User: The target is type III pantothenate kinase from Methylibium petroleiphilum.

Target sequence: MTLLAIDIGNTRLKWALYPSAVPGSEPVAHGARFLETIDQLGEAEWAGLAPPPRHVLGCCVASDSVRHRVEEQLELWDVAPRWVVPGAAEAGVTNGYDHPMRLGSDRWVALIGARARVLAAGARRPVLVVMAGTAVTVDALDADGRFLGGLILPGHGIMLRALEAGTAGLRVPTGEVREFPTNTSDALTSGGNFAIAGAIERMHRHLQQRCGEPPLCIVTGGAGWKVVPALTIDHELIDTLIFDGLLTIAAQRG

Starting binder: MSELERIIAEVSRLLDDPDLPDRGIRRAFFRALRAKVAYGNANPALVAVYRRSRARFHAMLRQ

Predicted starting complex, target first:
């Protein structure tokens, strides 16, 4: 039935309305809102939606305060949300984190989306899942759907702010990515880009060596478009990966 | 009492509390908004509580 999918990050809430929980389907409406104005979400974005959702499923890595303020706005439809909690296994993914519930729910949902996509394509290949946002995560699934572990690293913006804070005179305009940058702006822009791409490619090599075959690479997140030009490995950019994961969970849970 | 009359009474009761906390202000407004979407503008009492709840909600946001 009609499902509202919600992804609450540390900076933005993203949402999408689906006629039914079909992984990979197109939403009938979607949007995003910065958390600074989250109390306006219901009046500004949701009140005009038709049909209203009958079910709500989400993941949230923001504070409980933000989550509760979003929940209170669902009074608009008299509907209660369910929030994904990472566990030991779900939807063909097993969780290799030492303490499964400590994995970010966004990463867990993205892994589920990636696994479902690979299986729907008739493949049983390892998958590297890259979420490029405020932070960058690089998570490895083997061919059997086991999450082996992954990386967390600062996104490009965080890297730049750390350098500006630690070294006077590094506050410069955004540069271009160059093979051999010869000015400070290009050096900072290229350095951050190469650091992120290098981490992805190193984890790709680790996963290939572990599994004995080339992994698929799926890139998502608002900063994904900045990272993919630097990648030398085959990859696919899928902006809706978290929603694909939420749809998969909703479809299997019923 | 009709469902609409119940909603109007409940929202009015919440808004009569001058110490209504933020969560109560949000609840009052979003219940009134739900009713406004469902029933439109034909009921003057609903329009009145909706406007009152919205005013208080936007005052909360400005703090």

Advisor: Every structure and change in binding described here is a prediction, with no measurement behind it.

User: What does the binder swap R31N do?

Advisor: Binder Arg31 forms a salt bridge with target Glu75. The variant ranks worse than the starting design, which remains the baseline. It has no reliable placement on the target, but a short, neutral asparagine probably cannot replace that charge pairing.

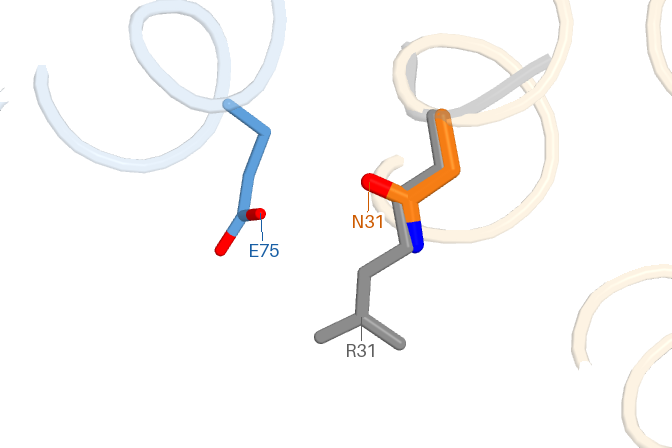
R31N overlaid on the earlier pose near target Glu75, with the old side chain gray, the new one orange and target residues blue. Only one of the repeated predictions is pictured each time, with dashes for its possible hydrogen bonds; the discussion ignores those that don't recur across predictions.

User: What about F30M with L33H?

Advisor: Binder Phe30 rests against target Gly42 and Gln73, and Leu33 against target Glu43, Ala47 and Leu76. The pair comes out behind in the prediction and is dropped. No dependable complex emerges. Losing the phenyl ring or making position 33 polar could each disturb the packing.

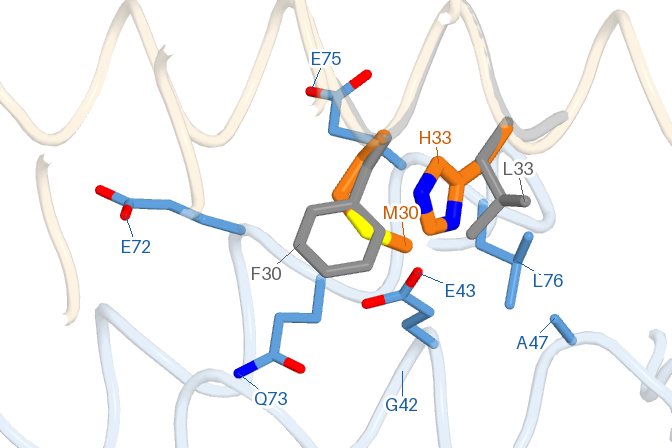
F30M and L33H overlaid on the earlier pose, near target Gly42, Glu43, Ala47, Gln73 and Leu76.

User: And D22P with Y50H?

Advisor: Binder Asp22, in helix 2, has no lasting target contact, while Tyr50, in helix 3, only grazes target Glu43. This step is far superior by the score and becomes the baseline.

Neither new residue holds a contact, but the interface shifts. Binder Arg23 and Arg26 gain salt bridges to target Glu75, and Phe30 trades target Gly42 for Leu76. Arg26 also gives up its bridge to target Asp39 and escapes the like charge of target Arg69. Proline may stiffen the start of helix 2, or removing an acid may free the nearby arginines, but neither swap can be credited alone.

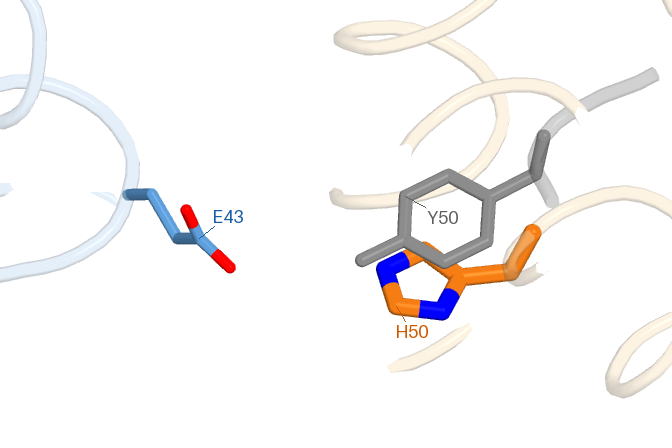
Y50H beside target Glu43.

User: How do F29H and L33I fare?

Advisor: Binder Phe29 lies against target Glu43, and Leu33 against target Glu43 and Ala47. Together the swaps are predicted to weaken binding, so the baseline stays. His29 hydrogen-bonds to Glu43, Ile33 adds target Leu76 to the old contacts, and binder Arg34 gains a hydrogen bond to Leu76's backbone. These added contacts do not explain the result.

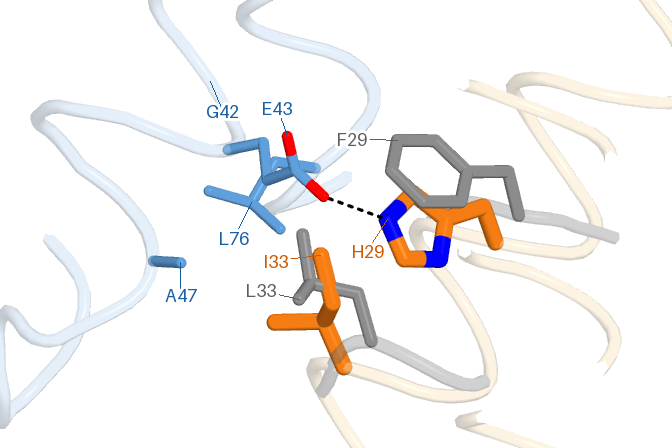
F29H and L33I with target Gly42, Glu43, Ala47 and Leu76.

User: What happens with L33P and V37M?

Advisor: Binder Leu33 and Val37 both touch target Ala47, and Leu33 also meets target Glu43. The variant ranks far worse and is discarded. Its position on the target is uncertain. Proline in mid-helix removes a backbone hydrogen bond and may distort helix 2, though the longer methionine could also crowd Ala47.

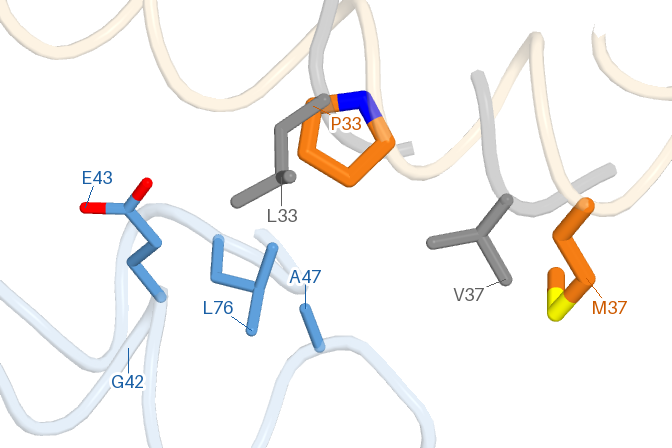
L33P and V37M overlaid on the earlier pose, near target Gly42, Glu43, Ala47 and Leu76.

User: And R34G with L61D?

Advisor: Binder Arg34 leans on target Leu76, and Leu61, in helix 3, on target Asp39. This pair is computed to be strongly unfavorable and is not kept. The prediction settles on no trustworthy arrangement. Glycine may loosen helix 2, and the new aspartate may repel Asp39.

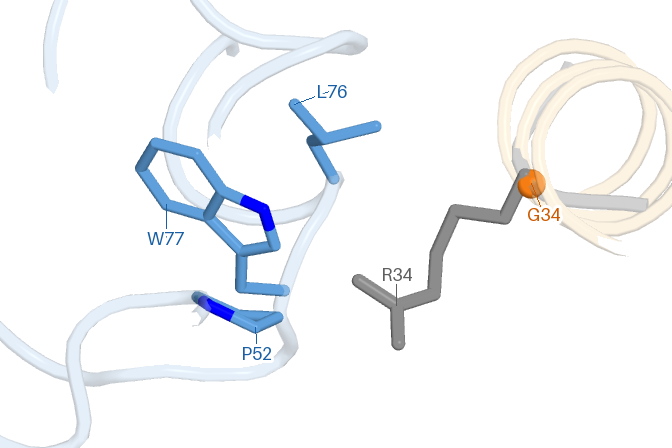
R34G overlaid on the earlier pose, near target Pro52, Leu76 and Trp77.

User: What do R23H and F30S do?

Advisor: Binder Arg23 pairs with target Glu75, while Phe30 sits against target Gln73, Glu75 and Leu76. The result is far inferior by the score, leaving the baseline in place. No reliable contacts can be read. Histidine is mostly neutral and serine is small, so both the charge pair and the packing may be lost.

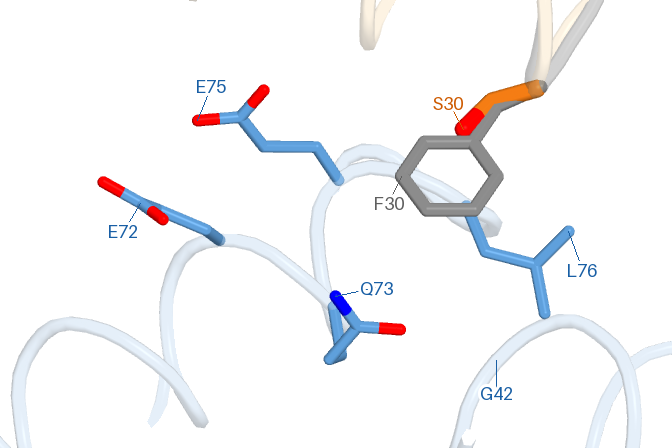
F30S overlaid on the earlier pose, near target Gln73, Glu75 and Leu76.

User: How about R23K with K36R?

Advisor: Binder Arg23 bridges to target Glu75, whereas Lys36, further along helix 2, has no consistent target partner. The pair ranks better and becomes the baseline. Lys23 keeps the salt bridge and Arg36 finds no regular contact, so the contacts reveal neither the reason for the gain nor which swap supplies it.

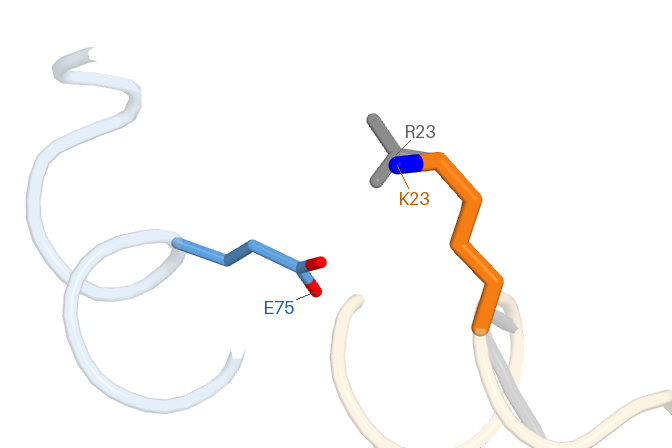
R23K beside target Glu75.

User: What does F57Y do?

Advisor: Binder Phe57, in helix 3, only brushes target Asp39 and Gln73. The swap is predicted to strengthen binding and joins the baseline. Tyr57 hydrogen-bonds to the backbone of Asp39 and to Gln73. Tyrosine keeps the ring and adds just a hydroxyl, which likely turns a loose approach into a specific polar attachment.

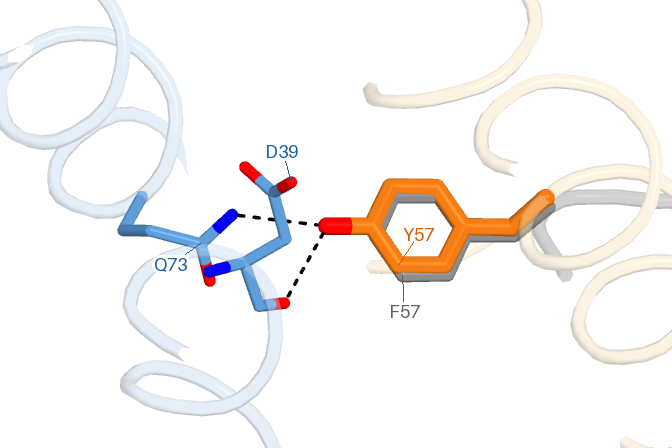
F57Y with target Asp39 and Gln73.

User: And F30H with R54K?

Advisor: Binder Phe30 contacts target Gln73, Glu75 and Leu76, and Arg54, in helix 3, lies along target Glu43 in a salt bridge. The variant comes out far behind in the prediction and is dropped. Lys54 preserves both interactions with Glu43, but His30 retains only Leu76. Binder Lys23 loses its bridge to Glu75, and binder Arg34 loses the hydrogen bond to Leu76's backbone that it makes in this baseline. The smaller, more polar ring is a plausible cause, though this step does not isolate it.

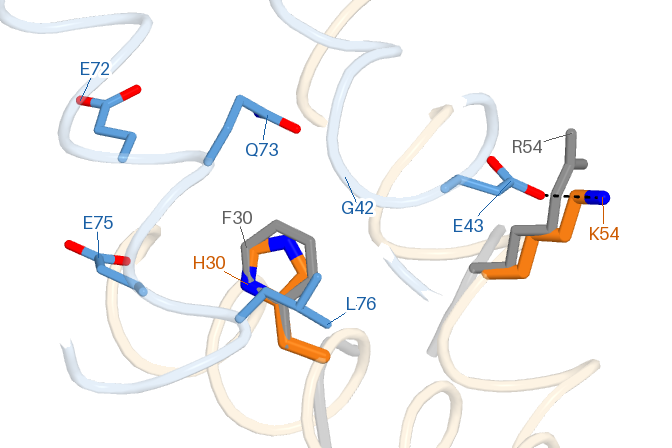
F30H and R54K near target Glu43, Gln73, Glu75 and Leu76.

User: What about R54A alone?

Advisor: Binder Arg54 offers target Glu43 both packing and an opposite charge. The swap ranks about level with the baseline and is not adopted. Ala54 makes no lasting contact, which suggests the salt bridge adds little overall, perhaps because binder Phe29 and His58 also engage Glu43.

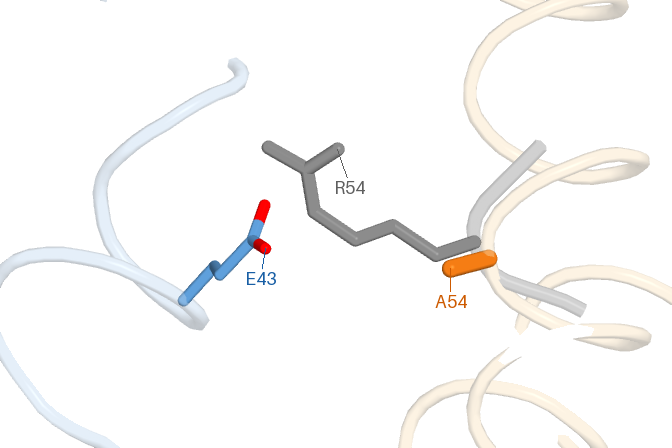
R54A beside target Glu43.

User: How does R34Q fare?

Advisor: Binder Arg34 rests on target Leu76 and hydrogen-bonds to its backbone. Glutamine is far inferior by the score, so arginine stays. Gln34 has no stable partner, and the binder sits differently on the target. Arginine's reach and charge probably suit the backbone at the end of this target helix, helping to set the binder's orientation.

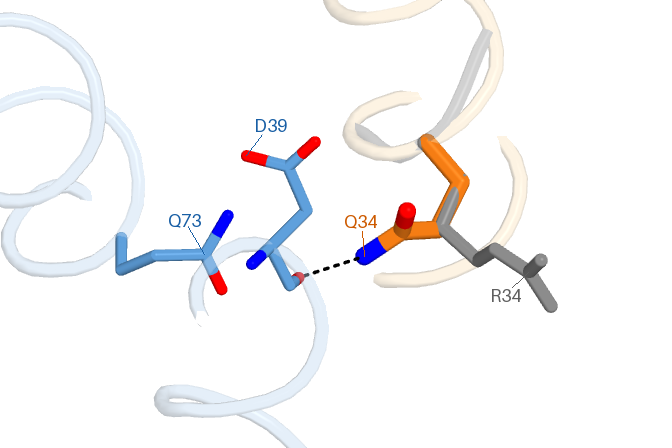
R34Q with the old binder overlaid on the new pose, near target Asp39 and Gln73.

User: And K23T?

Advisor: Binder Lys23 forms a salt bridge with target Glu75. The swap is predicted to weaken binding greatly and is set aside. Thr23 holds no target contact, and binder Arg34 loses its bond to the backbone of target Leu76. Since arginine and lysine both make the bridge, this position appears to need a long, positive side chain.

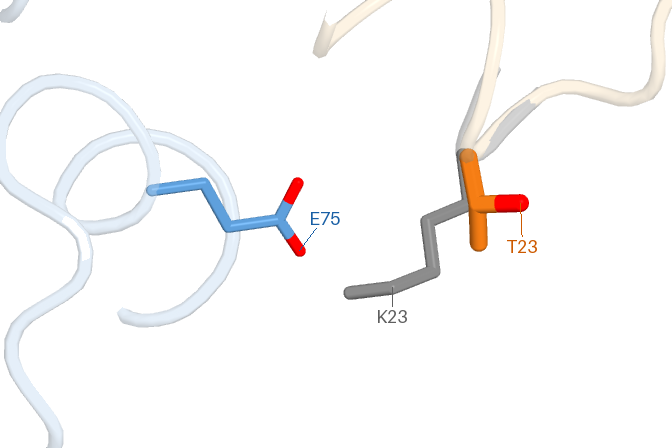
K23T beside target Glu75.

User: What happens with R26H?

Advisor: Binder Arg26 lies against target Glu72 and forms salt bridges with both it and Glu75. Histidine ranks far worse, and the baseline is unchanged. The variant cannot be placed with confidence. A short, mostly uncharged ring probably cannot span the two acids.

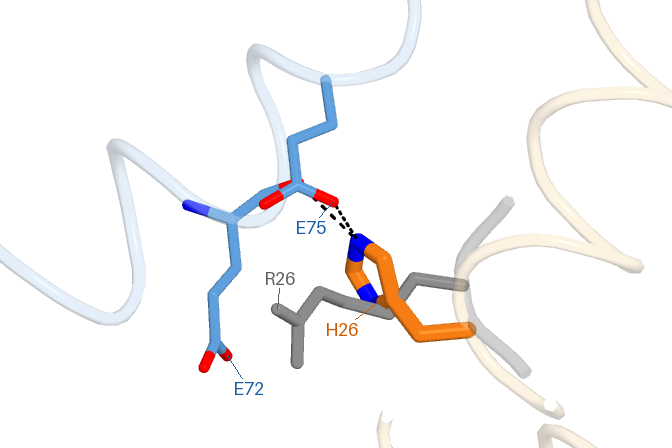
R26H overlaid on the earlier pose, near target Glu72 and Glu75.

User: How about F30I?

Advisor: Binder Phe30 covers target Gln73, Glu75 and Leu76. The swap is computed to be highly unfavorable, so phenylalanine remains. No convincing complex is found. Hydrophobicity alone seems insufficient: variants carrying methionine, serine or histidine here also fall behind, albeit alongside other swaps, which points to a need for a broad, nonpolar ring.

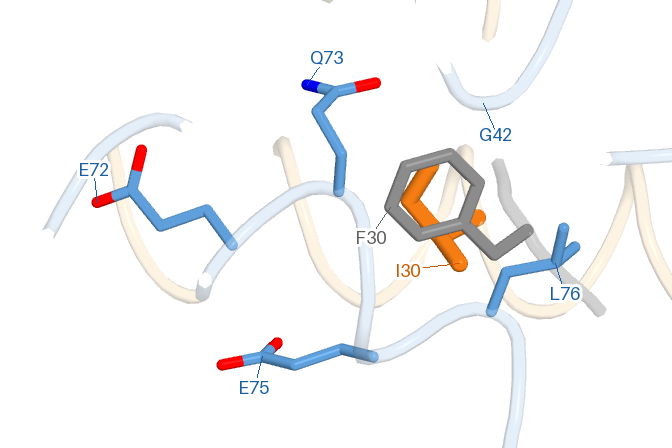
F30I overlaid on the earlier pose, near target Gln73, Glu75 and Leu76.

User: And A42S?

Advisor: Binder Ala42 sits in a loop with no regular target contact. Serine comes out behind in the prediction and is not kept. It finds no partner either, yet binder Arg34 loses its hydrogen bond to target Leu76. The loop might influence how helix 2 sits, but no direct contact explains this.

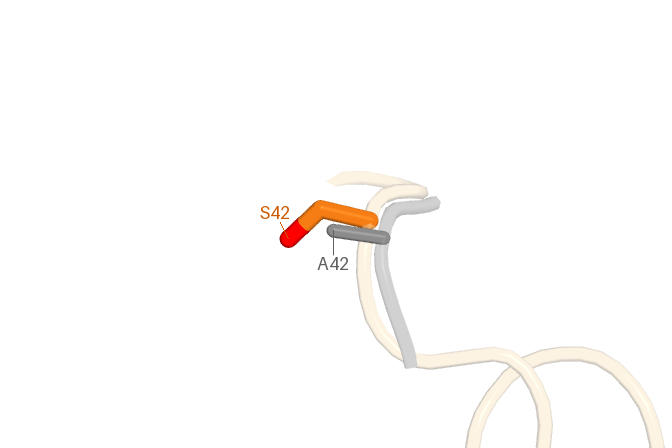
A42S in the binder, with no target residue close enough to draw.

User: Which design is best overall, and what does this target want from a binder?

Advisor: The best carries D22P, R23K, K36R, Y50H and F57Y. It ranks far better than the start, and its interface is predicted with confidence.

Final binder: MSELERIIAEVSRLLDDPDLPPKGIRRAFFRALRARVAYGNANPALVAVHRRSRARYHAMLRQ

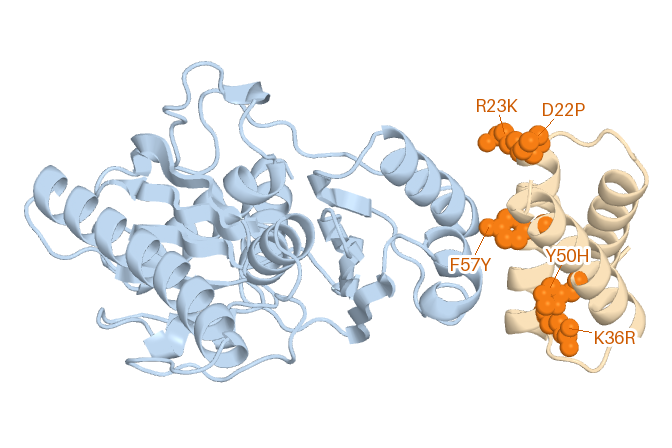
The final complex, with the target pale blue, the binder pale orange and side chains that differ from the start as orange spheres.

The predictions favor a helix 2 that meets this acidic surface with long, positive side chains around a nonpolar center. On the binder, that means lysine or arginine at 23 for target Glu75, Arg26 for target Glu72 and Glu75, and Arg34 for the backbone of target Leu76. Between them, Phe30 covers target Gln73, Glu75 and Leu76, while binder Phe29, Leu33 and Val37 supply nonpolar packing across target Glu43 and Ala47.

On helix 3, the predictions favor Tyr57 for its hydrogen bonds to target Asp39 and Gln73. Binder His58 and Leu61 add contacts whose individual value is untested, and Arg54 appears dispensable. Binder Pro22 with His50, and Arg36 with Lys23, are supported only as pairs.

The swaps to avoid are those that shorten and neutralize binder positions 23, 26 or 34, replace the ring at 30, or, probably, put proline or glycine in the middle of helix 2.